# Designing a nanobody against the toxin RelE

The surface of RelE that this nanobody covers centres on a loop that offers exposed backbone, a negatively charged aspartate, and a phenylalanine and proline to pack against. Neighbouring strands and helices add further charged and nonpolar side chains. The target is the addiction module toxin RelE from Chloroflexota.

Target sequence: MHVIARPTIISYIQQYPETKQQLLAWLTEAEHARWTCPQDITNRYRSADFPTDHHVIFDIKGTKYRLVVRIRYADLSSQGTIFIRWFGPHKEYDLLNVENL

Starting nanobody (VHH): QVQLVESGGGLVQAGGSLRLSCAASGRISSNYRMGWFRQAQGKEREFVATIRWGNGRTYYTNSVKGRFTISRDDATNTVYLQMNSLKPEDTAIYYCAASELGKGYYYSSPGGYDYWGQGTQVTVSS

Predicted starting complex, target first:
């Protein structure tokens, strides 16, 4: 997947240093993955949730943090694209309107 | 197969509270998602809340965050919707829904759910 953007992930790591290992591991996995549908994601990230056909919610560092992305799934002509929309503690997630991210 | 039966609907004044129940008959496993949708007169059925049975994780539509709480009771195969600070715009038929995970369905879409209850009317007077 083409991840937009790596600097955004680095900024979140600076804000939440305890997440560095897990967030970088997610980024590496996502950059090397070719996810064509939600099932491809849940095969690796069993706790992932899918609000809409273009959003994904990942757990980072157990259940402590959530990563919200928009996704354009891969197909025959594209490796797919992931847009980083929000990252933070699960308690702050409850204040979000995910569908607008 | 799963059968869903809602209860707890009724008439309540604005600012009041109501608790909906949805009893599931049949097997509910850790691989199920259950939720609530609502349909106001003349509108499409809209997502309210969902819970993953296995881990208890919840999601809400924005208009109900902080006012509504979805919960489950494993012993009775029942899901609840606690509705607080009710508003006239919450007036609708409330439907319980369930589906197995891993079918690639999205939790905010009615198409993401295989099983539906008959609905229970909630009316909030001003």
């Amino acid at each position: 997947m083409h991840v937009i953007a790596r600097p955004t992930i680095i900024s979140y790591i600076q804000q939440y240093p305890e997440t560095k290992q897990q967030l970088l591991a997610w980024l590496t996995e996502a950059e090397h993955a070719r996810w064509t549908c939600p099932q491809d994601i849940t095969n690796r990230y069993r706790s992932a949730d899918f609000p809409t056909d273009h959003h994904v919610i990942f757990d980072i560092k157990g259940t402590k943090y959530r990563l919200v992305v928009r996704i354009r799934y891969a197909d025959l002509s594209s490796q797919g694209t992931i847009f980083i929309r929000w990252f933070g503690p699960h308690k702050e997630y409850d204040l979000l309107n995910v569908e607008n991210l | 197969q799963v059968q869903l039966v809602e209860s707890g609907g009724g008439l309540v004044q604005a600012g009041g509270s109501l608790r909906l129940s949805c009893a599931a008959s049949g097997r509910i496993s850790s691989n199920y998602r259950m939720g609530w949708f609502r349909q106001a007169q003349g509108k499409e059925r809209e997502f309210v809340a969902t819970i993953r049975w296995g881990n208890g994780r919840t999601y809400y539509t924005n208009s109900v965050k902080g006012r509504f709480t979805i919960s489950r009771d494993d012993a009775t195969n029942t899901v609840y919707l606690q509705m607080n600070s009710l508003k006239p715009e919450d007036t609708a038929i409330y439907y319980c829904a369930a589906s197995e995970l891993g079918k690639g369905y999205y939790y905010s879409s009615p198409g993401g759910y295989d099983y539906w209850g008959q609905g229970t009317q909630v009316t909030v007077s001003s």

Every structure and outcome here comes from computed predictions, and none is measured. Numbering is sequential along each chain and follows no antibody scheme.

In the starting model, the binder's CDR2 gathers Arg52, Arg57 and Tyr59 around target Asp49, while its CDR3 lays Tyr106, Tyr107 and Ser108 along the target from Phe50 to Asp53. Each candidate edits the baseline, meaning the best binder so far, and is compared with it.

## Candidate 1

Is the Arg52Leu/Gly54Lys variant predicted to bind worse than the baseline?

Result: Yes, far worse. In the baseline, binder Arg52 forms a salt bridge with target Asp49 and hydrogen bonds to the target backbone at Arg46, Ser47 and Ala48, while binder Gly54 has no steady contact. The variant has no reliable pose. Leucine cannot make arginine's polar interactions, a plausible cause, but the new lysine may also contribute.

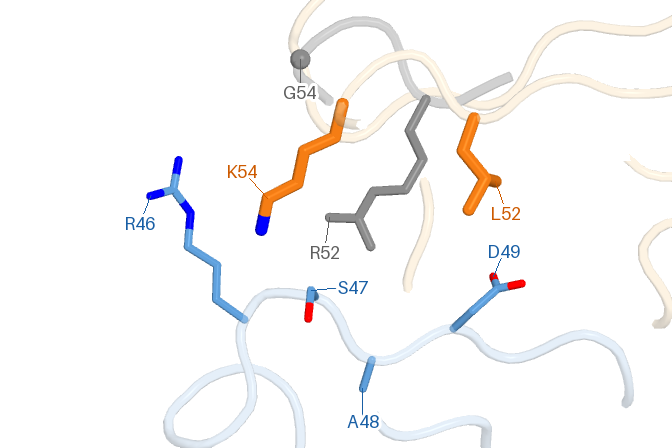
Arg52Leu/Gly54Lys is shown near target Arg46 to Asp49, with old side chains gray, new ones orange and target residues blue. Throughout, dashed lines are the polar contacts of just the one model drawn; the description keeps to bonds found in a majority of the models.

## Candidate 2

Should Arg57Tyr/Tyr106Asn be avoided?

Result: Yes, predicted binding drops sharply. Binder Arg57 forms salt bridges with target Asp49 and Asp59, and binder Tyr106 rests against target Pro38, Phe50, Thr52 and Asp53. The edits remove a charge from CDR2 and an aromatic ring from CDR3, and the variant cannot be placed with confidence. Either loss could be responsible.

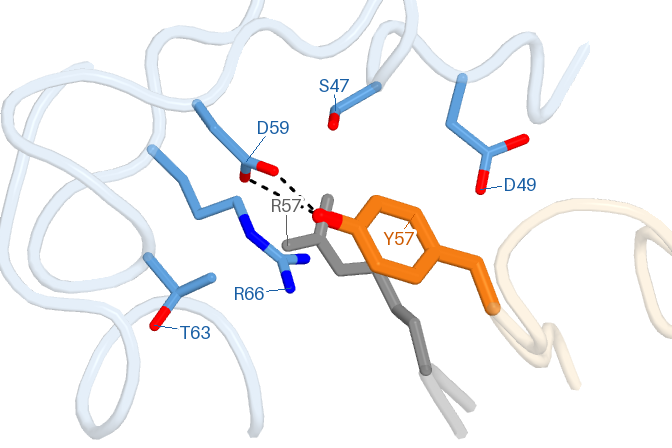
Arg57Tyr is shown with target Ser47, Asp49, Asp59 and Arg66.

## Candidate 3

Is Gly102Pro/Tyr107His predicted to improve on the baseline?

Result: No, it is a step backward. Binder Gly102 only grazes target Gln39, whereas binder Tyr107 pairs backbone to backbone with target Phe50 and packs against it and Pro51. The variant's pose is uncertain. Histidine may offer a poorer packing surface, or proline may restrict the shape of CDR3.

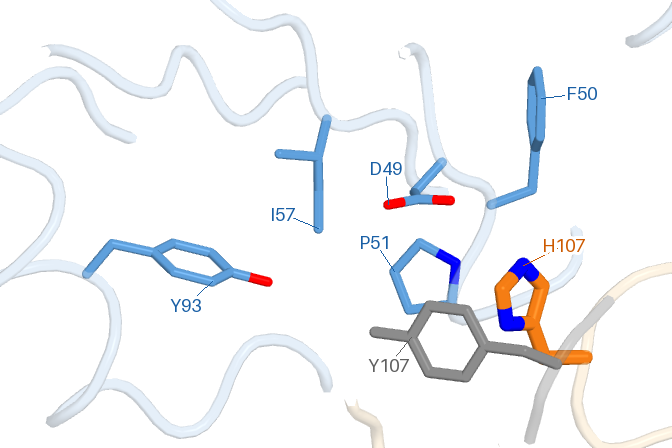
Tyr107His is shown with target Phe50, Pro51, Ile57 and Tyr93.

## Candidate 4

Does Ser108Gly reduce the binder's predicted affinity?

Result: Yes, by a large margin. Binder Ser108 hydrogen bonds to the backbone of target Pro51 through both its own backbone and its side chain. No dependable pose emerges with glycine. Losing the hydroxyl and gaining flexibility probably loosen this part of CDR3.

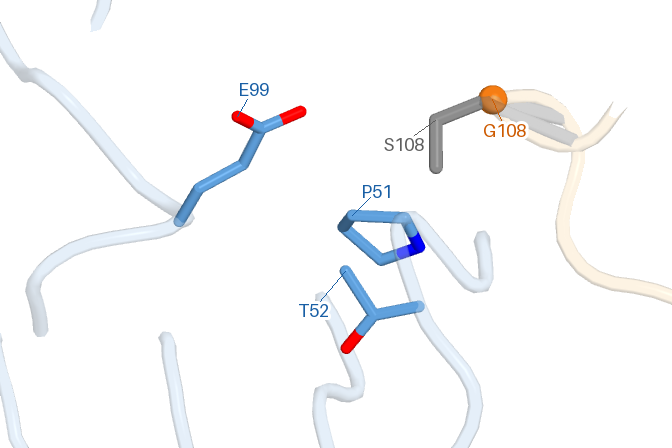
Ser108Gly is laid onto the baseline's pose, beside target Pro51, Thr52 and Glu99.

## Candidate 5

Should Gly104Glu go into an affinity-maturation round?

Result: No, it is predicted to undermine binding. Binder Gly104 in CDR3 has no steady target contact, and the variant's placement is uncertain, so contacts do not explain the loss. The loop may need glycine's small size or backbone freedom.

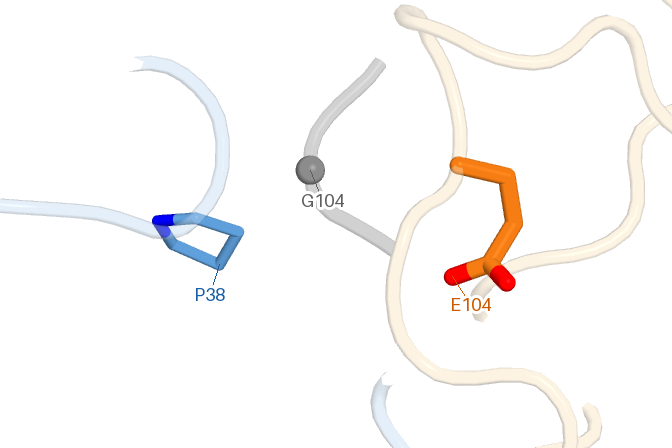
Gly104Glu is laid onto the baseline's pose, near target Pro38.

## Candidate 6

Is the Arg52Val version expected to be a better binder than the baseline?

Result: No, a far poorer one. Valine is short and nonpolar, so it can replace neither arginine's salt bridge to target Asp49 nor its hydrogen bonds to the adjacent backbone. No convincing pose remains. This lone edit suggests that binder position 52 needs a polar side chain.

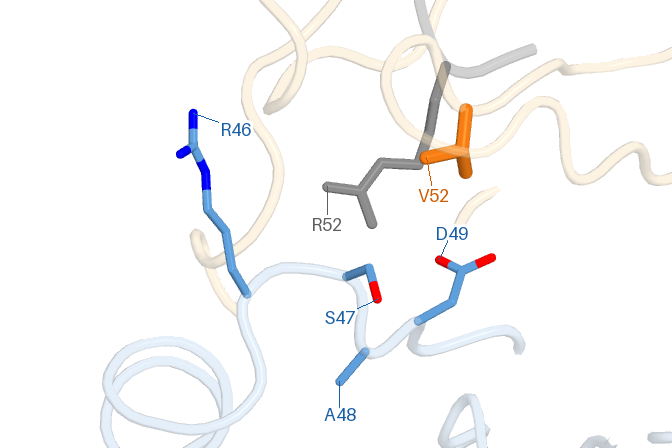
Arg52Val is shown with target Arg46, Ser47, Ala48 and Asp49.

## Candidate 7

Is the Arg57Gln variant modelled as worse at binding than the baseline?

Result: Yes, it is worse. Binder Arg57 pairs with target Asp49 and Asp59 and hydrogen bonds to the backbone of target Ser47, but it also sits close to the target's positive Arg66. Neutral glutamine, which yields no trustworthy pose, would remove repulsion and salt bridges alike. The attraction appears to matter more.

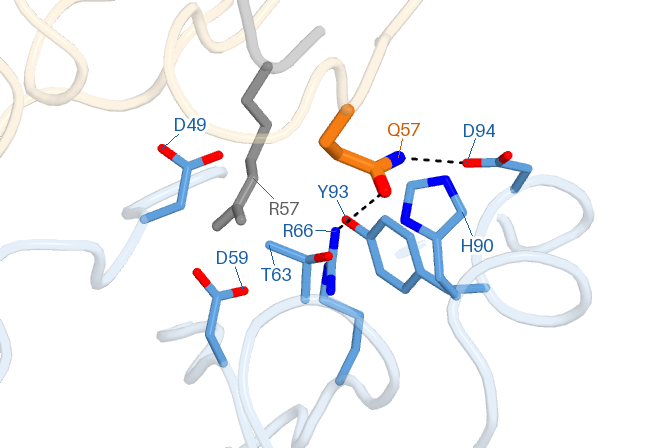
Arg57Gln is shown with target residues including Asp49, Asp59 and Arg66.

## Candidate 8

Should Ser108Ala/Ser109Asn be avoided?

Result: Yes, computed binding drops. Alanine lacks the hydroxyl that binder Ser108 offers to the backbone of target Pro51, while binder Ser109 has no steady contact to lose. The variant has no clear pose. The hydroxyl is a tempting explanation, but this pair cannot separate the edits.

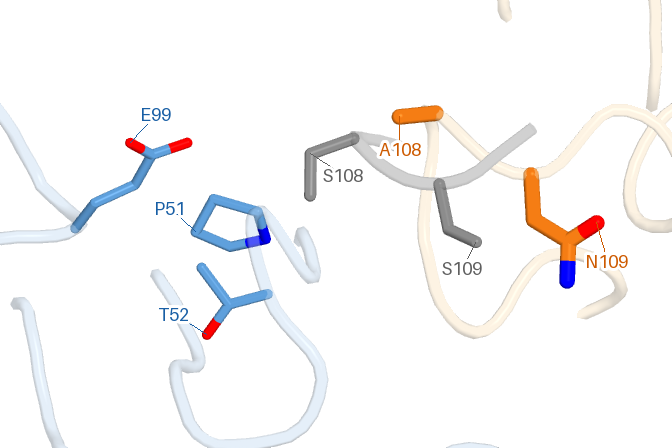
Ser108Ala/Ser109Asn is shown with target Pro51, Thr52 and Glu99.

## Candidate 9

Is Gly104Ala/Tyr107Gln a predicted improvement on the baseline?

Result: No, it is a step backward. Glutamine could in principle keep binder Tyr107's backbone bond to target Phe50, but it has no ring to lay against Phe50 and Pro51. Alanine replaces a glycine that has no steady contact but may shape the loop. With the new pose unresolved, both remain suspects.

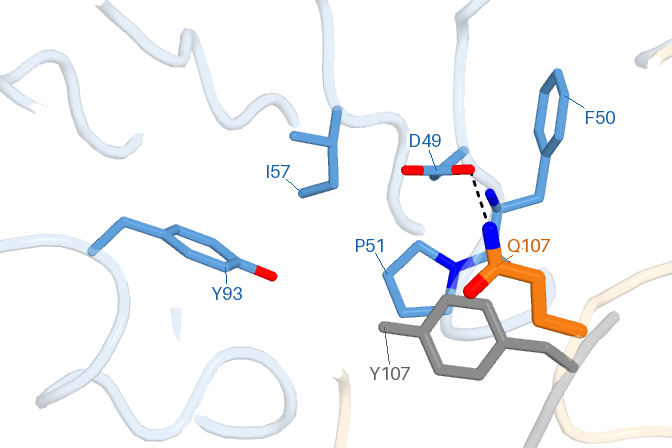
Tyr107Gln is shown with target Phe50, Pro51, Ile57 and Tyr93.

## Candidate 10

Does Arg52Asn/Thr58Ala reduce the binder's affinity?

Result: Yes, predicted affinity decreases. Asparagine can donate hydrogen bonds, but it lacks the length and charge that arginine brings to target Asp49. Binder Thr58 in CDR2 makes no steady contact, though an indirect effect is possible. The model does not settle on a pose.

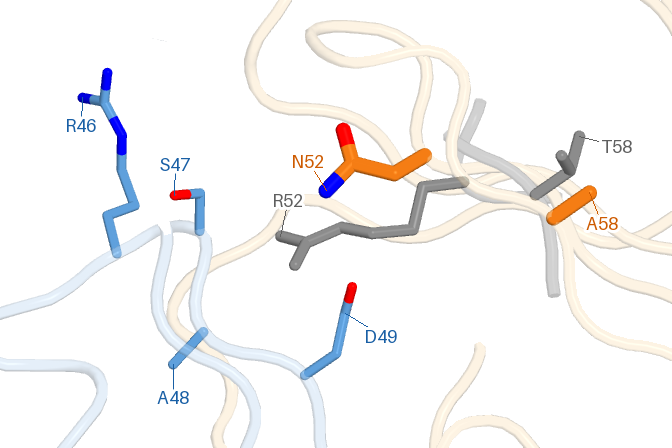
Arg52Asn/Thr58Ala is shown with target Arg46 to Asp49.

## Candidate 11

Should Arg52Asn alone go into an affinity-maturation round?

Result: No, it is expected to weaken binding. The pose is uncertain even with binder Thr58 intact, so replacing Arg52 is enough to cause a loss. That loss is milder than with valine, perhaps because an amide better suits the target's exposed backbone from Arg46 to Ala48.

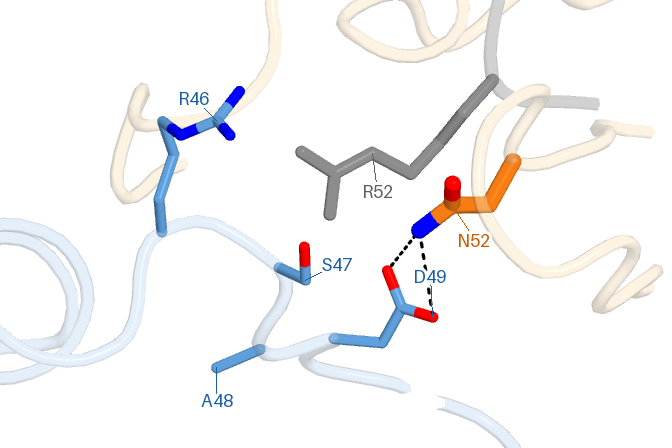
Arg52Asn is shown with target Arg46 to Asp49.

## Candidate 12

Is the Arg57Ser/Tyr106Gly version predicted to bind better than the baseline?

Result: No, it is much poorer. Serine cannot form arginine's salt bridges to target Asp49 and Asp59, and glycine has no side chain to take tyrosine's place against target Pro38 and Phe50. No reliable pose results, and each edit's share of the loss is unknown.

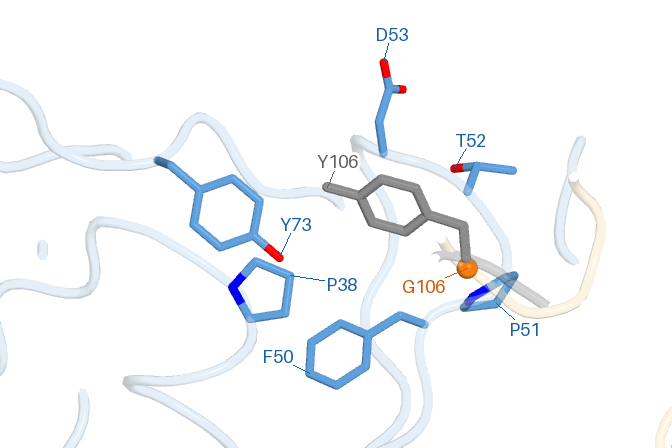
Tyr106Gly is laid onto the baseline's pose, with target Pro38, Phe50, Thr52 and Asp53.

## Candidate 13

Is the Ser109Asn variant computed to bind worse than the baseline?

Result: Yes, it is worse. Binder Ser109 in CDR3 has no steady contact and the variant cannot be confidently placed, so contacts offer no explanation. Because this edit hurts alone, the loss in candidate 8 cannot be assigned simply to Ser108Ala.

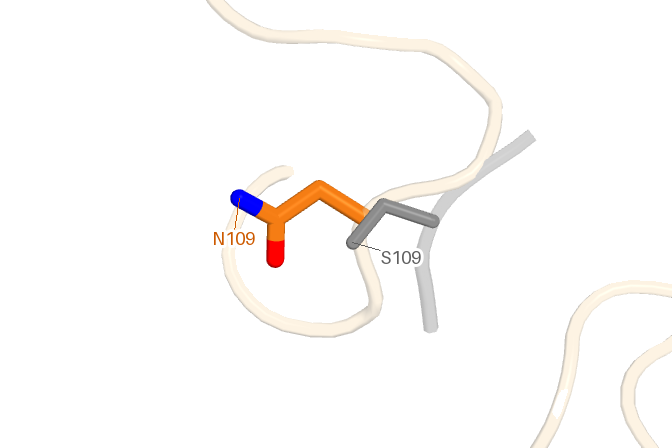
Ser109Asn is shown with no target residue close enough to draw.

## Candidate 14

Should Arg52Asn/Tyr107Asp be avoided?

Result: Yes, predicted binding falls. The binder gives up a positive partner for target Asp49 and swaps the ring lying on target Phe50 and Pro51 for a small acid, leaving its pose in doubt. Arg52Asn is already unfavorable alone, so the aspartate's own cost is unclear. The starting design is still the baseline.

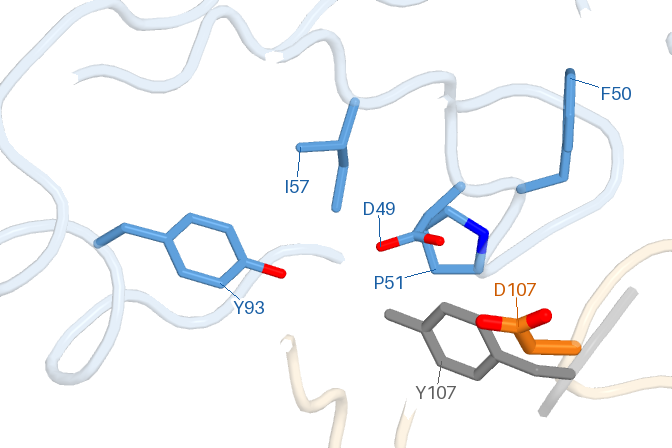
Tyr107Asp is shown with target Asp49, Phe50 and Pro51.

## Candidate 15

Is Arg52Lys/Asp114Asn predicted to improve on the baseline?

Result: Yes, it is an improvement, and both edits enter the new baseline. Binder Lys52 keeps the salt bridge to target Asp49 and the hydrogen bond to the backbone of target Ser47, while those to Arg46 and Ala48 disappear. Set beside leucine, valine and asparagine, this suggests that a long, positive side chain matters more than arginine's full set of hydrogen bonds.

Binder position 114 in CDR3 has no steady contact before or after. Removing its negative charge might suit an acidic site, but neither edit can take the credit alone.

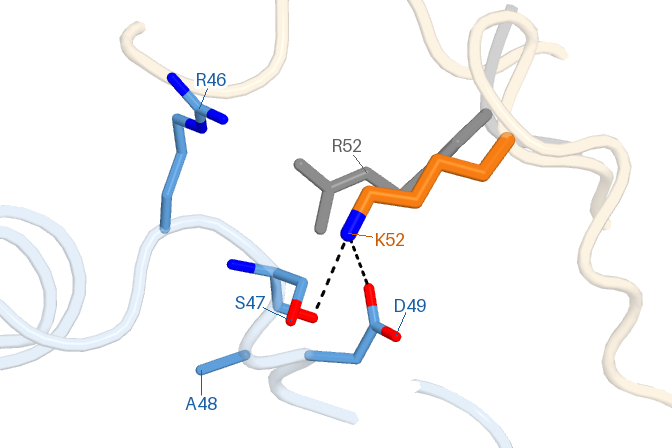
Arg52Lys is shown with target Arg46 to Asp49.

## Candidate 16

Does Tyr106Gly reduce the binder's affinity?

Result: Yes, modelled affinity decreases greatly. Glycine removes the ring that nestles among target Pro38, Phe50, Thr52 and Asp53, and no credible pose is found. With binder Arg57 untouched this time, the loss belongs to position 106, probably through lost packing and a floppier loop.

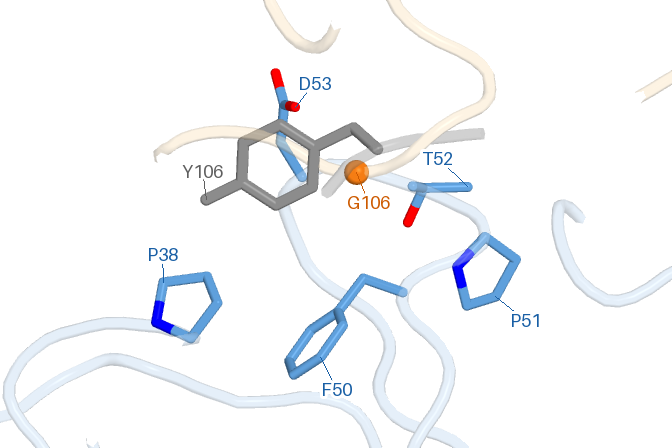
Tyr106Gly is shown with target Pro38 and Phe50 to Asp53.

## Candidate 17

Should Ile28Thr go into an affinity-maturation round?

Result: Yes, it is predicted to boost binding greatly, and it joins the baseline. Neither isoleucine nor threonine at this CDR1 position touches the target steadily. The gains appear elsewhere: binder Arg33 forms a salt bridge with target Asp49, and binder Lys65, in the framework, adds a hydrogen bond to the backbone of target Asp94. The smaller, more polar threonine may shift CDR1 or the way the binder sits, but the contacts do not reveal how.

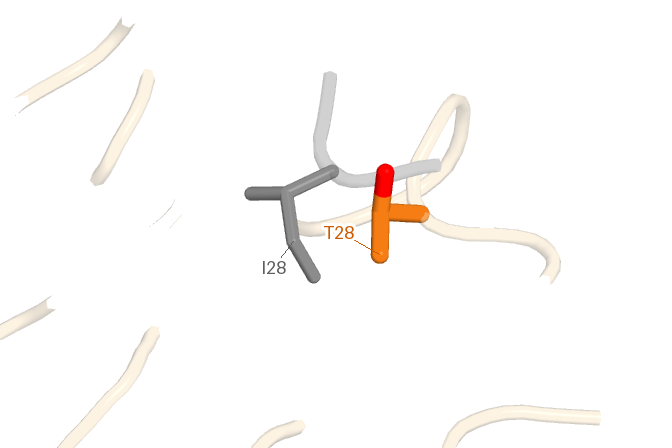
Ile28Thr is shown with the old binder laid onto the new pose and no target residue close enough to draw.

## Candidate 18

Is the Ser108Gly version of the updated baseline expected to be a better binder?

Result: No, a poorer one, so serine stays. Binder Gly108 keeps the backbone-to-backbone hydrogen bond with target Pro51, but the side-chain bond is gone, which supports a role for the hydroxyl. The penalty is milder than in candidate 4, possibly because the rest of the interface now holds the pose.

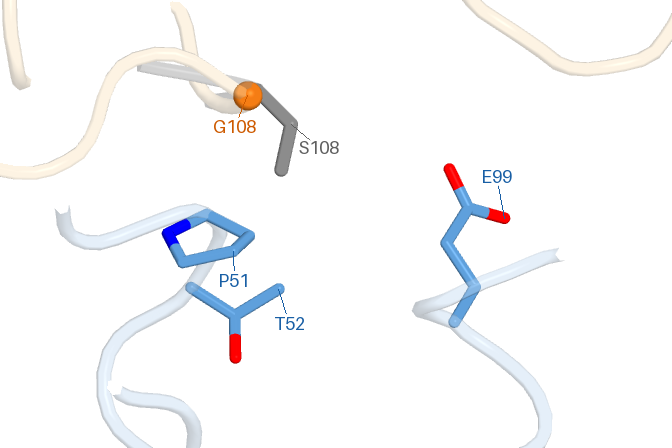
Ser108Gly is shown with target Pro51, Thr52 and Glu99.

## What this target wants from a binder

The best design is candidate 17, carrying Ile28Thr/Arg52Lys/Asp114Asn. It is predicted to bind far better than the starting design, with moderate confidence in the modelled interface.

Final sequence: QVQLVESGGGLVQAGGSLRLSCAASGRTSSNYRMGWFRQAQGKEREFVATIKWGNGRTYYTNSVKGRFTISRDDATNTVYLQMNSLKPEDTAIYYCAASELGKGYYYSSPGGYNYWGQGTQVTVSS

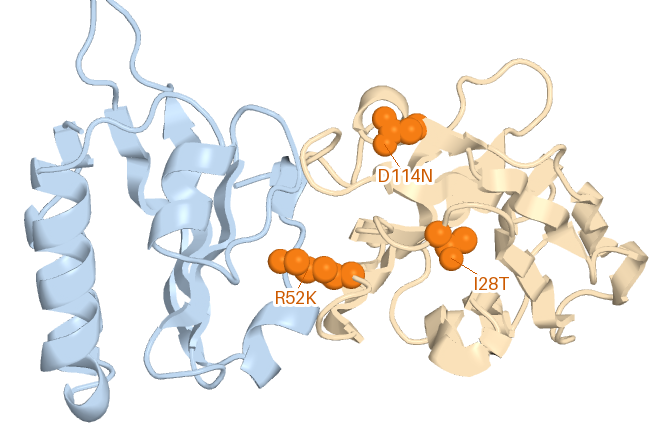
The final complex is shown with the target pale blue, the binder pale orange and the side chains that differ from the start as orange spheres.

The predictions favor positive charge around target Asp49. Binder Arg33, Lys52 and Arg57 all form salt bridges with it, and Arg57 also reaches target Asp59. Lysine or arginine serves at binder position 52, whereas every candidate with a neutral residue at 52 or 57 fares worse. Binder Tyr59, never edited, hydrogen bonds to target Asp49 and lies against target Ile57 and Tyr93.

They also favor aromatic packing and backbone pairing from CDR3. Binder Tyr106 and Tyr107 cover target Phe50 and its neighbours, with the clearest evidence for a large side chain at 106. In the final model, binder Tyr105 joins them against target Pro38, Gln39 and Phe50. Binder position 108 suits serine, whose hydroxyl reaches the backbone of target Pro51. Outside the loops, binder Asn62 and Lys65 add untested contacts around target Asp94, Leu96 and Asn97.

Positions without steady contacts matter too. In the binder, the predictions favor threonine at 28 and disfavor glutamate at 104 and asparagine at 109. Above all, they argue against removing the positive charge at 52 or 57 and against placing glycine at 106 or 108.